Substitutions in a nanobody directed against a ThiS family protein

The target, a ThiS family protein from Bacillota: MAKVTVKLFGVMRLDSKISGAQIEIERISDIFNVLNENIKSEAPQEKLLSFNDAVVFVNGERCKKKSFKPSNGDEIWLMSPSSGG

The starting nanobody: QVQLQESGGGLVQAGGSLRLSCAASGNTSNILEMGWYRQAPGKERELVASILIFGKTYYADSVKGRFTISRDNAKNTVYLQMNSLKPEDTAVYYCAATSLRIVGGTIKRGTGPDYWGQGTQVTVSS

Predicted structure:
Amino acid sequence: MAKVTVKLFGVMRLDSKISGAQIEIERISDIFNVLNENIKSEAPQEKLLSFNDAVVFVNGERCKKKSFKPSNGDEIWLMSPSSGG
Amino acid sequence: QVQLQESGGGLVQAGGSLRLSCAASGNTSNILEMGWYRQAPGKERELVASILIFGKTYYADSVKGRFTISRDNAKNTVYLQMNSLKPEDTAVYYCAATSLRIVGGTIKRGTGPDYWGQGTQVTVSS
């Protein structure tokens, strides 16, 4: 288990909103389980977020493995896969 | 604090179309999901459509193929295009948003949308 900071970049363009949350996870994919609890844990599968729904960075580097095991203090960015404007 | 303002409701003949808008303002940085719920008289509020933080969409079975949710991030606005409307689509439509709940730097679990608009009436006549 590692204590990491997660930041979300995807819904709105305003840069003043970059806030982080600390969570304890074993692997990167666990972040999406945590997010889904905030959406609704009983939602149909097509409503649930998964690793493939986002572009993931660990300490500024692209993470392509959902099973990657982060270290304590790592900063995780979740971004929209679209190239935005 | 997030404020949601719906617009675009009204009266329309069966088979017609309406486009609802929901403009979000305030601190929108941690929104995970925006969507539309509806409530007909005497019924429970039900989720109609939603769009998740990274663009994934969801539709209730009763509206699939007829309704389309979309988002304009530059305007902080979500749209619901409602085509082939039926009398059973008559309801008050509410925009709703779910945010990642951060308390003291820690995520807190929730069970549903944190923010609601005032609602906009959609009436579909036969």
């Amino acid at each position: 288990m590692a204590k990491v900071t997660v930041k979300l970049f995807g819904v709105m363009r305003l840069d003043s909103k970059i806030s982080g949350a600390q969570i304890e996870i074993e692997r990167i994919s666990d972040i999406f389980n945590v997010l889904n609890e905030n959406i609704k844990s009983e939602a149909p599968q097509e409503k649930l977020l998964s690793f493939n729904d986002a572009v993931v960075f660990v300490n500024g580097e692209r993470c392509k493995k959902k099973s990657f095991k982060p270290s304590n203090g790592d900063e995780i960015w979740l971004m929209s896969p679209s190239s935005g404007g | 604090q997030v404020q949601l303002q719906e617009s675009g409701g009204g009266l329309v003949q069966a088979g017609g179309s309406l486009r609802l808008s929901c403009a979000a303002s305030g601190n929108t940085s941690n929104i995970l999901e925006m969507g539309w719920y509806r409530q007909a008289p005497g019924k429970e509020r039900e989720l109609v459509a939603s769009i998740l933080i990274f663009g994934k969409t969801y539709y209730a079975d009763s509206v699939k193929g007829r309704f389309t949710i979309s988002r304009d991030n530059a305007k902080n606005t979500v749209y619901l295009q409602m085509n082939s409307l039926k009398p059973e689509d008559t309801a008050v439509y509410y925009c709703a948003a779910t945010s990642l709940r951060i308390v003291g730097g820690t995520i807190k679990r929730g069970t549903g949308p944190d923010y609601w608009g005032q609602g906009t009436q959609v009436t579909v006549s036969s």

The site comprised a helical stretch of the target (V34 to E42), neighbouring loop residues such as M12, K47 and L49, and strand residues including L8, Q22 and L78. All structures and binding effects described here were inferred by computation, not observed. Numbering is sequential along each chain rather than by an antibody scheme. Each step altered the best design so far, the incumbent, and was judged against it.

Step 1. E33A shortened a CDR1 glutamate that only grazed target I39. Predicted binding went up, and the variant became the incumbent. A33 packed on target E42, which also gained hydrogen bonds from binder Y37 and S50. Removing a carboxylate probably let this acidic target residue settle against the nanobody.

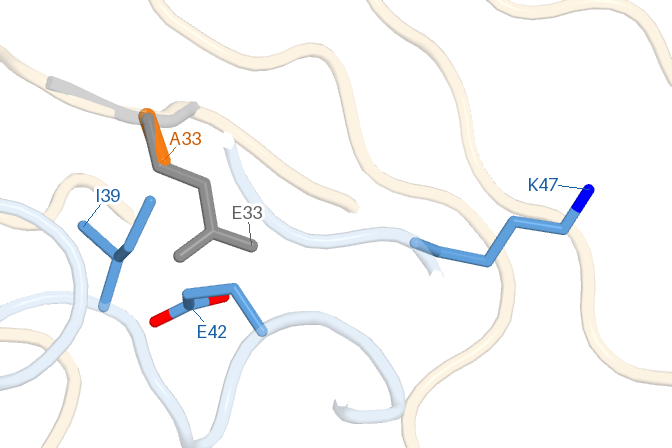
E33A beside target I39, E42 and K47, with the old side chain gray, the new one orange and target residues blue. Throughout, dashed lines are the polar contacts of just the one model drawn; a bond that most other predictions lack is treated as absent in the text.

Step 2. L32E+K108H replaced a CDR1 leucine lying on target L35, N38 and I39, and a CDR3 lysine whose backbone bonded to target N38. Modeling suggested a large loss of affinity, and the pair was discarded. No reliable complex emerged. Burying a charge against aliphatic side chains is a plausible cause, although the substitutions were not separated.

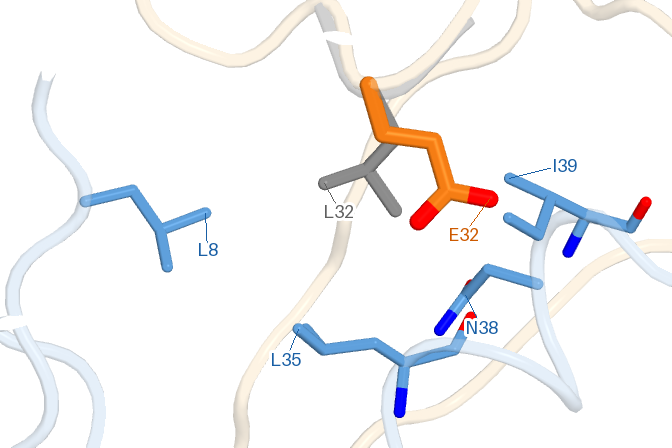
L32E, overlaid on the incumbent's pose, with target L8, L35, N38 and I39.

Step 3. S29M enlarged a CDR1 serine that brushed target V11 and K17. According to the model, binding decreased, and serine stayed. M29 packed on target K17, but CDR3 exchanged several contacts, losing backbone bonds from G105 to target Q22 and from K108 to target N38. The local gain apparently did not repay that rearrangement.

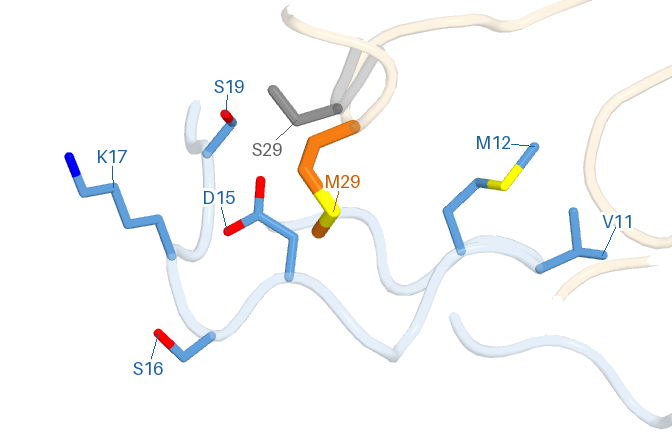
S29M with target V11, M12 and K17.

Step 4. K56Y replaced a CDR2 lysine that packed on target K47, bonded to the backbone of target L48 and formed a salt bridge with target D53. Predicted affinity fell sharply, and lysine was kept. Y56 lay on target A43 and K47 without either polar interaction, and binder L52 left target I39 and L49. The ammonium group probably anchored this loop.

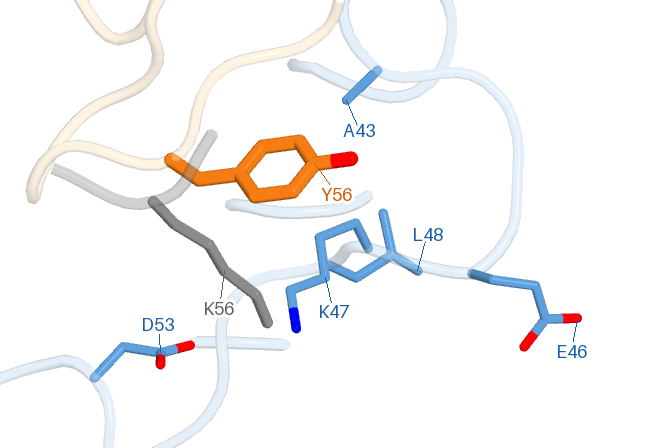
K56Y with target A43, K47, L48 and D53.

Step 5. L52I+Y58Q altered two CDR2 residues, the leucine resting on target I39 and L49 and the tyrosine on target A43, P44 and K47. With both present, the binder's hold was expected to loosen greatly, and neither was retained. I52 kept the leucine's partners, whereas Q58 reached only target P44, and binder I53 lost target L8. Removal of the ring may have mattered, but so may the new branching at position 52.

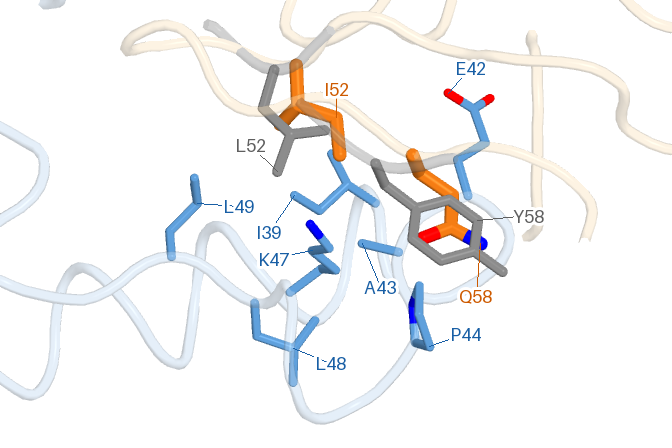
L52I+Y58Q with target I39, A43, P44, K47 and L49.

Step 6. T106Q lengthened a CDR3 threonine in marginal contact with target Q22. Computed binding went down, so the incumbent stood. Q106 found no stable partner, and binder R101 and G110 lost their backbone bonds to target N38. The β-branched threonine may have helped to shape the loop.

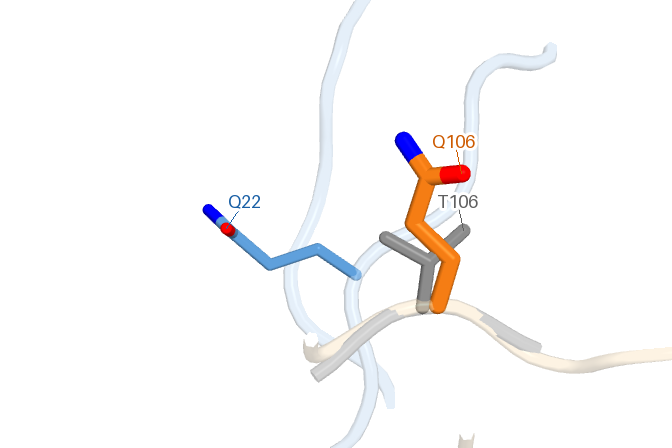
T106Q with target Q22.

Step 7. S29Y put an aromatic ring in place of the serine near target V11 and K17. Modeling suggested that the binder lost affinity, and serine again stayed. Y29 merely skimmed target V11, while binder K108 and G110 lost backbone bonds to target N38. As with methionine, bulk here seemed to disturb CDR3 despite new bonds elsewhere in that loop.

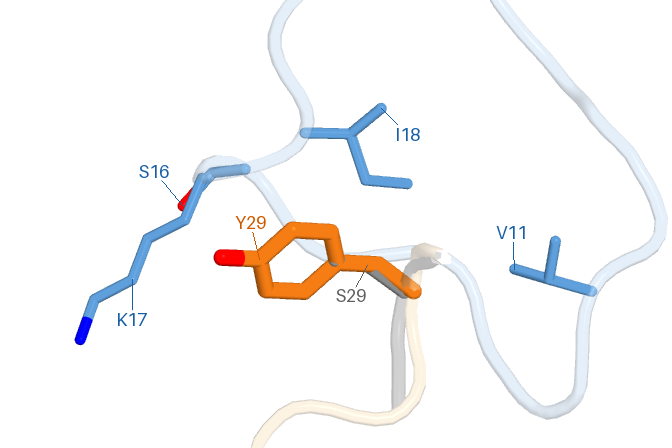
S29Y with target V11, S16, K17 and I18.

Step 8. F54M replaced the CDR2 ring that covered target D53, A54, L78, M79 and S80. The model indicated a large decrease in binding, and phenylalanine was kept. M54 no longer reached target M79 or S80. A flexible chain, though hydrophobic, was probably a poor substitute for a broad, rigid face.

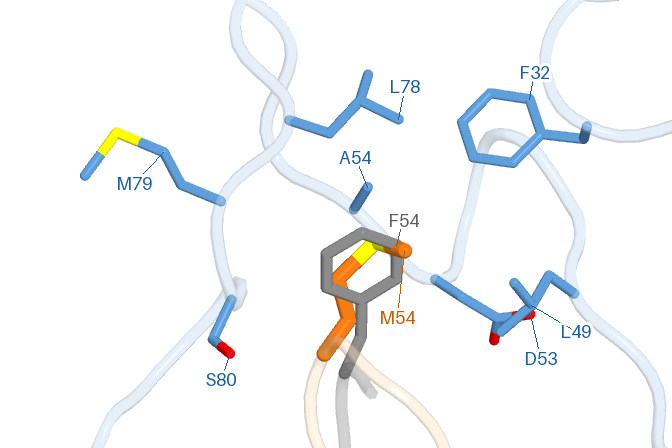
F54M with target D53, A54, L78, M79 and S80.

Step 9. G110Q added a side chain to a CDR3 glycine whose backbone bonded to target N38. Predicted affinity declined, and the substitution was dropped. Q110 made only glancing contact with target E37 and N38, and the backbone bonds from this position and binder R101 disappeared. Glycine likely allowed the loop to approach the helix closely.

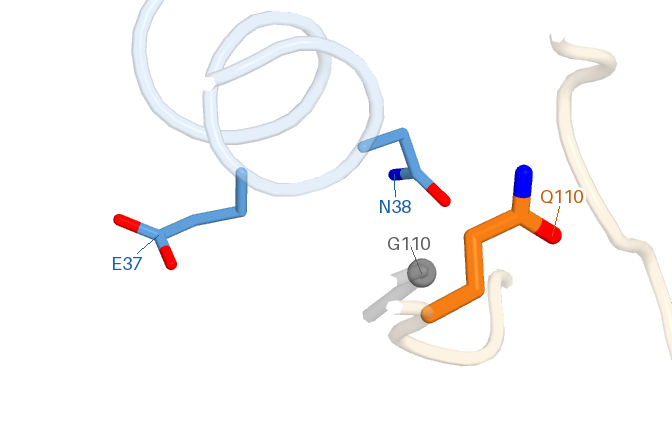
G110Q with target E37 and N38.

Step 10. L32Y enlarged the leucine seated on target L35, N38 and I39. With tyrosine present, the hold was predicted to weaken greatly, so leucine remained. Y32 hydrogen-bonded to target N38 and the backbone of target L35, but its packing on L35 was gone, as was that of binder A33 on target E42. The new bonds apparently could not offset a poorer fit.

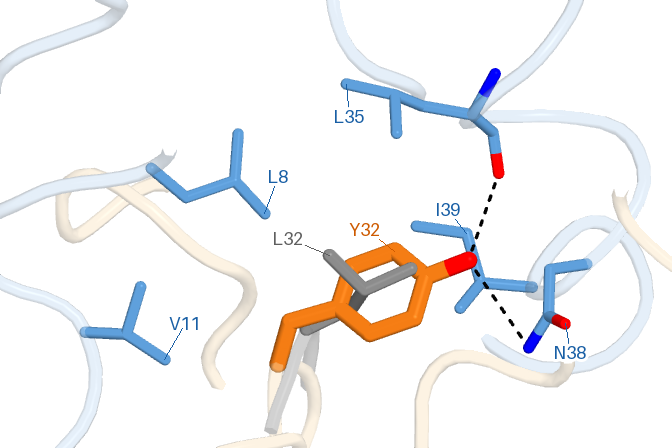
L32Y with target L35, N38 and I39.

Step 11. T98V+D114K changed a CDR3 threonine that packed on target I39 and bonded to target E42, and a CDR3 aspartate with no lasting target contact. Predicted binding rose greatly, and this variant became the incumbent. V98 packed on target I39 and E42, while K114 bonded to target S41 and formed a salt bridge with E42. Better nonpolar packing and a more favorable charge near the target glutamate could both have contributed.

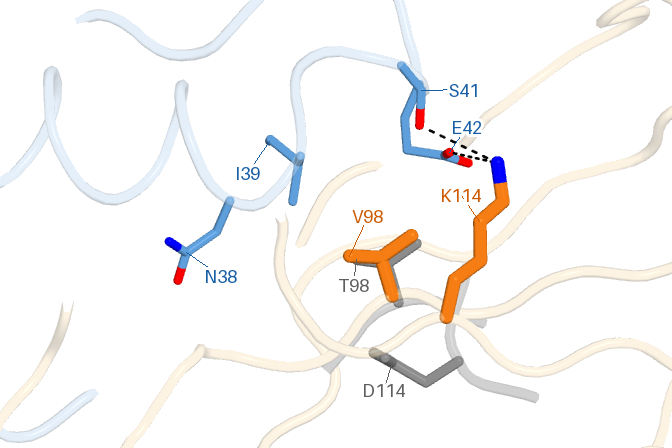
T98V+D114K with target N38, I39, S41 and E42.

Step 12. S99Y enlarged a CDR3 serine at the fringe of target N38. Modeling suggested that affinity was retained, and the incumbent was unchanged. Y99 was equally peripheral, so its ring presumably had little to engage.

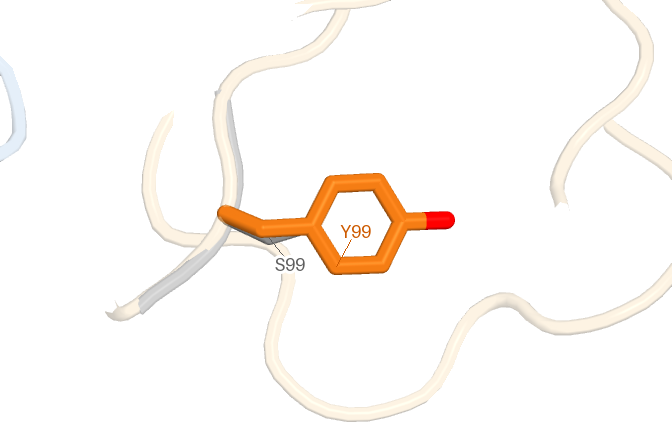
S99Y, with no target residue near enough to be drawn.

Step 13. N30G+S50K replaced a CDR1 asparagine without a stable target partner and a CDR2 serine that packed on target E42 and bonded to its backbone. According to the model, binding decreased, and both were discarded. G30 remained unengaged, K50 formed no salt bridge, and binder A33 and L47 lost their packing on target E42. Lysine may have crowded this spot, though an effect of the glycine cannot be excluded.

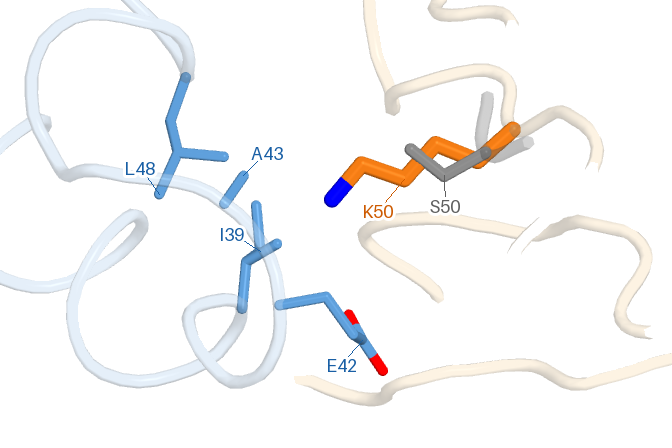
S50K with target I39, E42, A43 and L48.

Step 14. K114L removed the lysine bonded to target S41 and E42. Predicted affinity was maintained, and the incumbent kept its lysine. L114 only grazed target E42, so the salt bridge appeared dispensable. The gain in step 11 may therefore have owed more to V98, to removal of the aspartate, or to both.

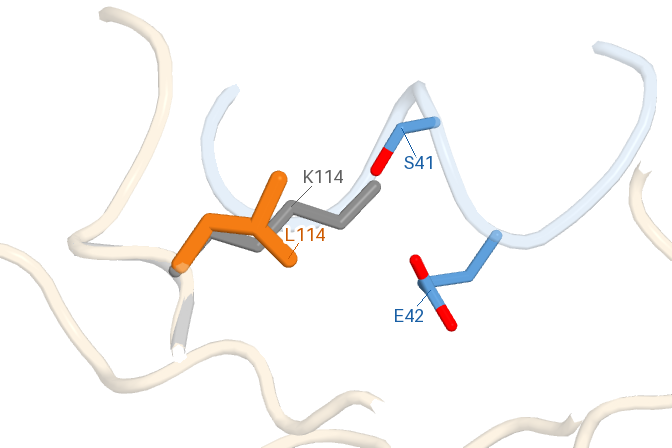
K114L with target S41 and E42.

Step 15. L32I+K56Y changed the leucine on target L35, N38 and I39 and the lysine engaging target K47, L48 and D53. With this pair, the hold was expected to loosen, and it was set aside. I32 missed target L35, Y56 touched only target K47, and binder L52 and I53 lost target L49. The result agreed with step 4, but left the effect of isoleucine unresolved.

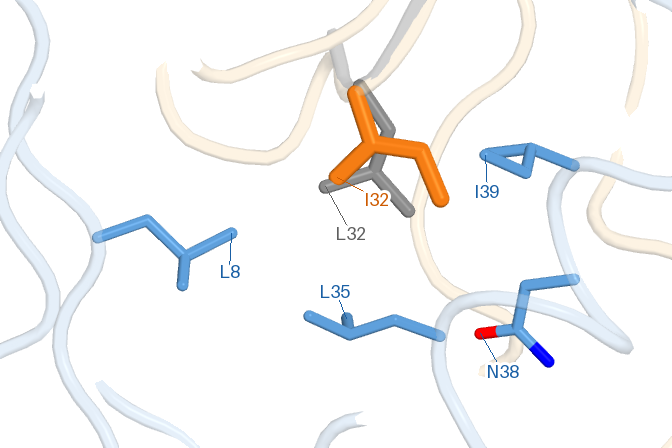
L32I with target L8, L35, N38 and I39.

Step 16. Y58H+R101K exchanged the tyrosine on target A43, P44 and K47 and a CDR3 arginine whose backbone bonded to target N38. Computed binding stayed about level, and the pair was not adopted. H58 still covered target A43 and P44, and K101 preserved the backbone bond. A smaller ring seemed adequate at position 58, at least in this combination.

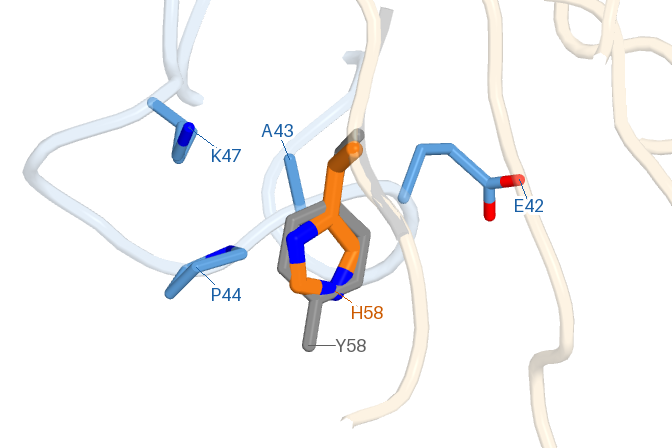
Y58H with target A43, P44 and K47.

Step 17. V103I extended a CDR3 valine that had no persistent target contact. Modeling suggested essentially unchanged affinity, and valine stayed. I103 was likewise free of the target, which probably explains the indifference.

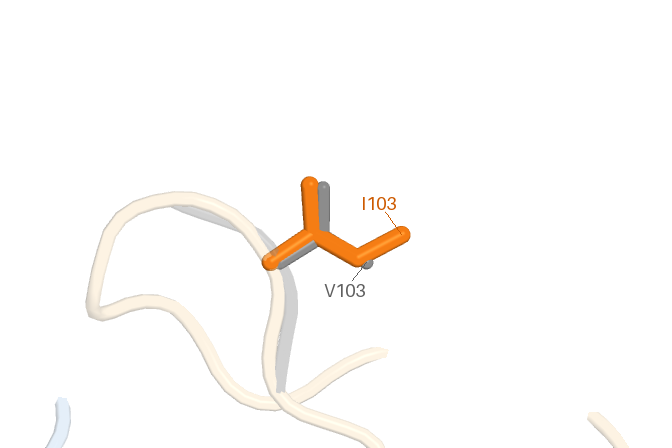
V103I, with no target residue within drawing range.

Step 18. I31D+L100Y replaced a CDR1 isoleucine on target M12 and a CDR3 leucine on target L8. The model indicated much weaker binding, and neither was kept. The variant could not be placed with confidence. A charge beside methionine, an oversized ring, or both may have spoiled the nonpolar packing.

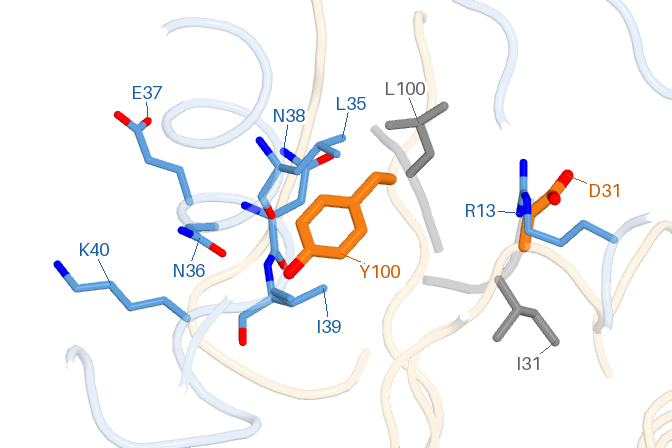
I31D+L100Y, overlaid on the incumbent's pose, with target R13, L35, N38 and I39.

Step 19. I53R replaced the CDR2 isoleucine packed against target L8 and L49. Predicted affinity dropped steeply, and isoleucine remained. No dependable binding arrangement was found, probably because a long, charged side chain could not be accommodated between these leucines.

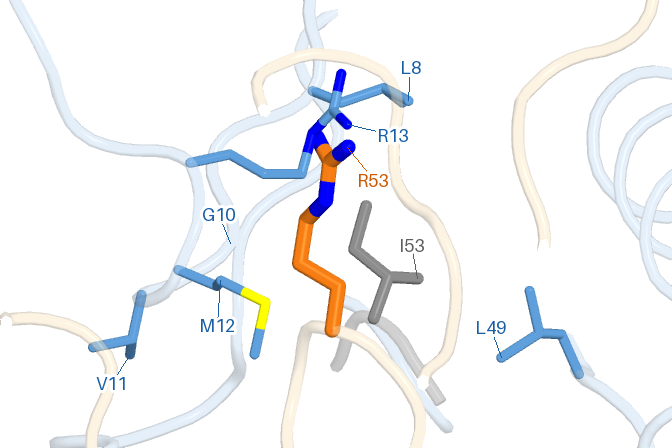
I53R, overlaid on the incumbent's pose, with target L8, V11, M12 and L49.

The best design carried E33A+T98V+D114K and was predicted, with a confidently modeled interface, to bind far better than the starting nanobody: QVQLQESGGGLVQAGGSLRLSCAASGNTSNILAMGWYRQAPGKERELVASILIFGKTYYADSVKGRFTISRDNAKNTVYLQMNSLKPEDTAVYYCAAVSLRIVGGTIKRGTGPKYWGQGTQVTVSS

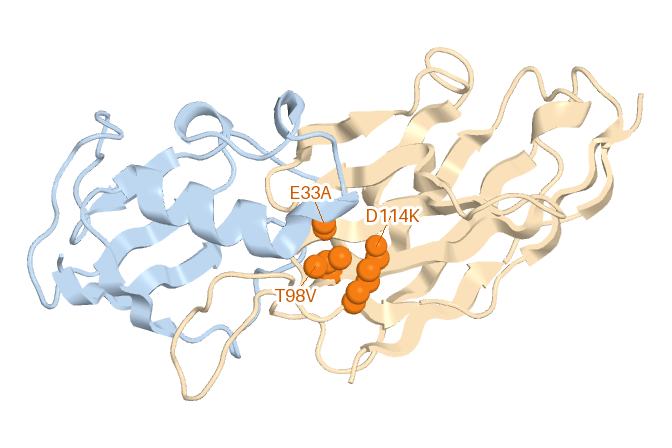
The final complex, with the target pale blue, the binder pale orange and the side chains that differ from the start as orange spheres.

Against this target, the predictions favored aliphatic binder side chains over target L8, L35, I39 and L49, supplied by L32, L52, I53, V98 and L100. They also favored the ring of binder F54 over target L78 to S80, a ring at binder position 58 over target P44, and binder K56 against target D53 and the L48 backbone. Around target E42, the preferred binder had small residues at positions 33 and 50 and no carboxylate at 33 or 114, where lysine and leucine served about equally. Binder CDR3 held target N38 largely through its backbone and fared better with T106 and G110 intact. The predictions disfavored charge in the nonpolar patch, bulk at binder positions 29 and 32, and loss of the F54 ring or the K56 amine, while the substitutions tried at peripheral binder positions 99 and 103 offered no advantage.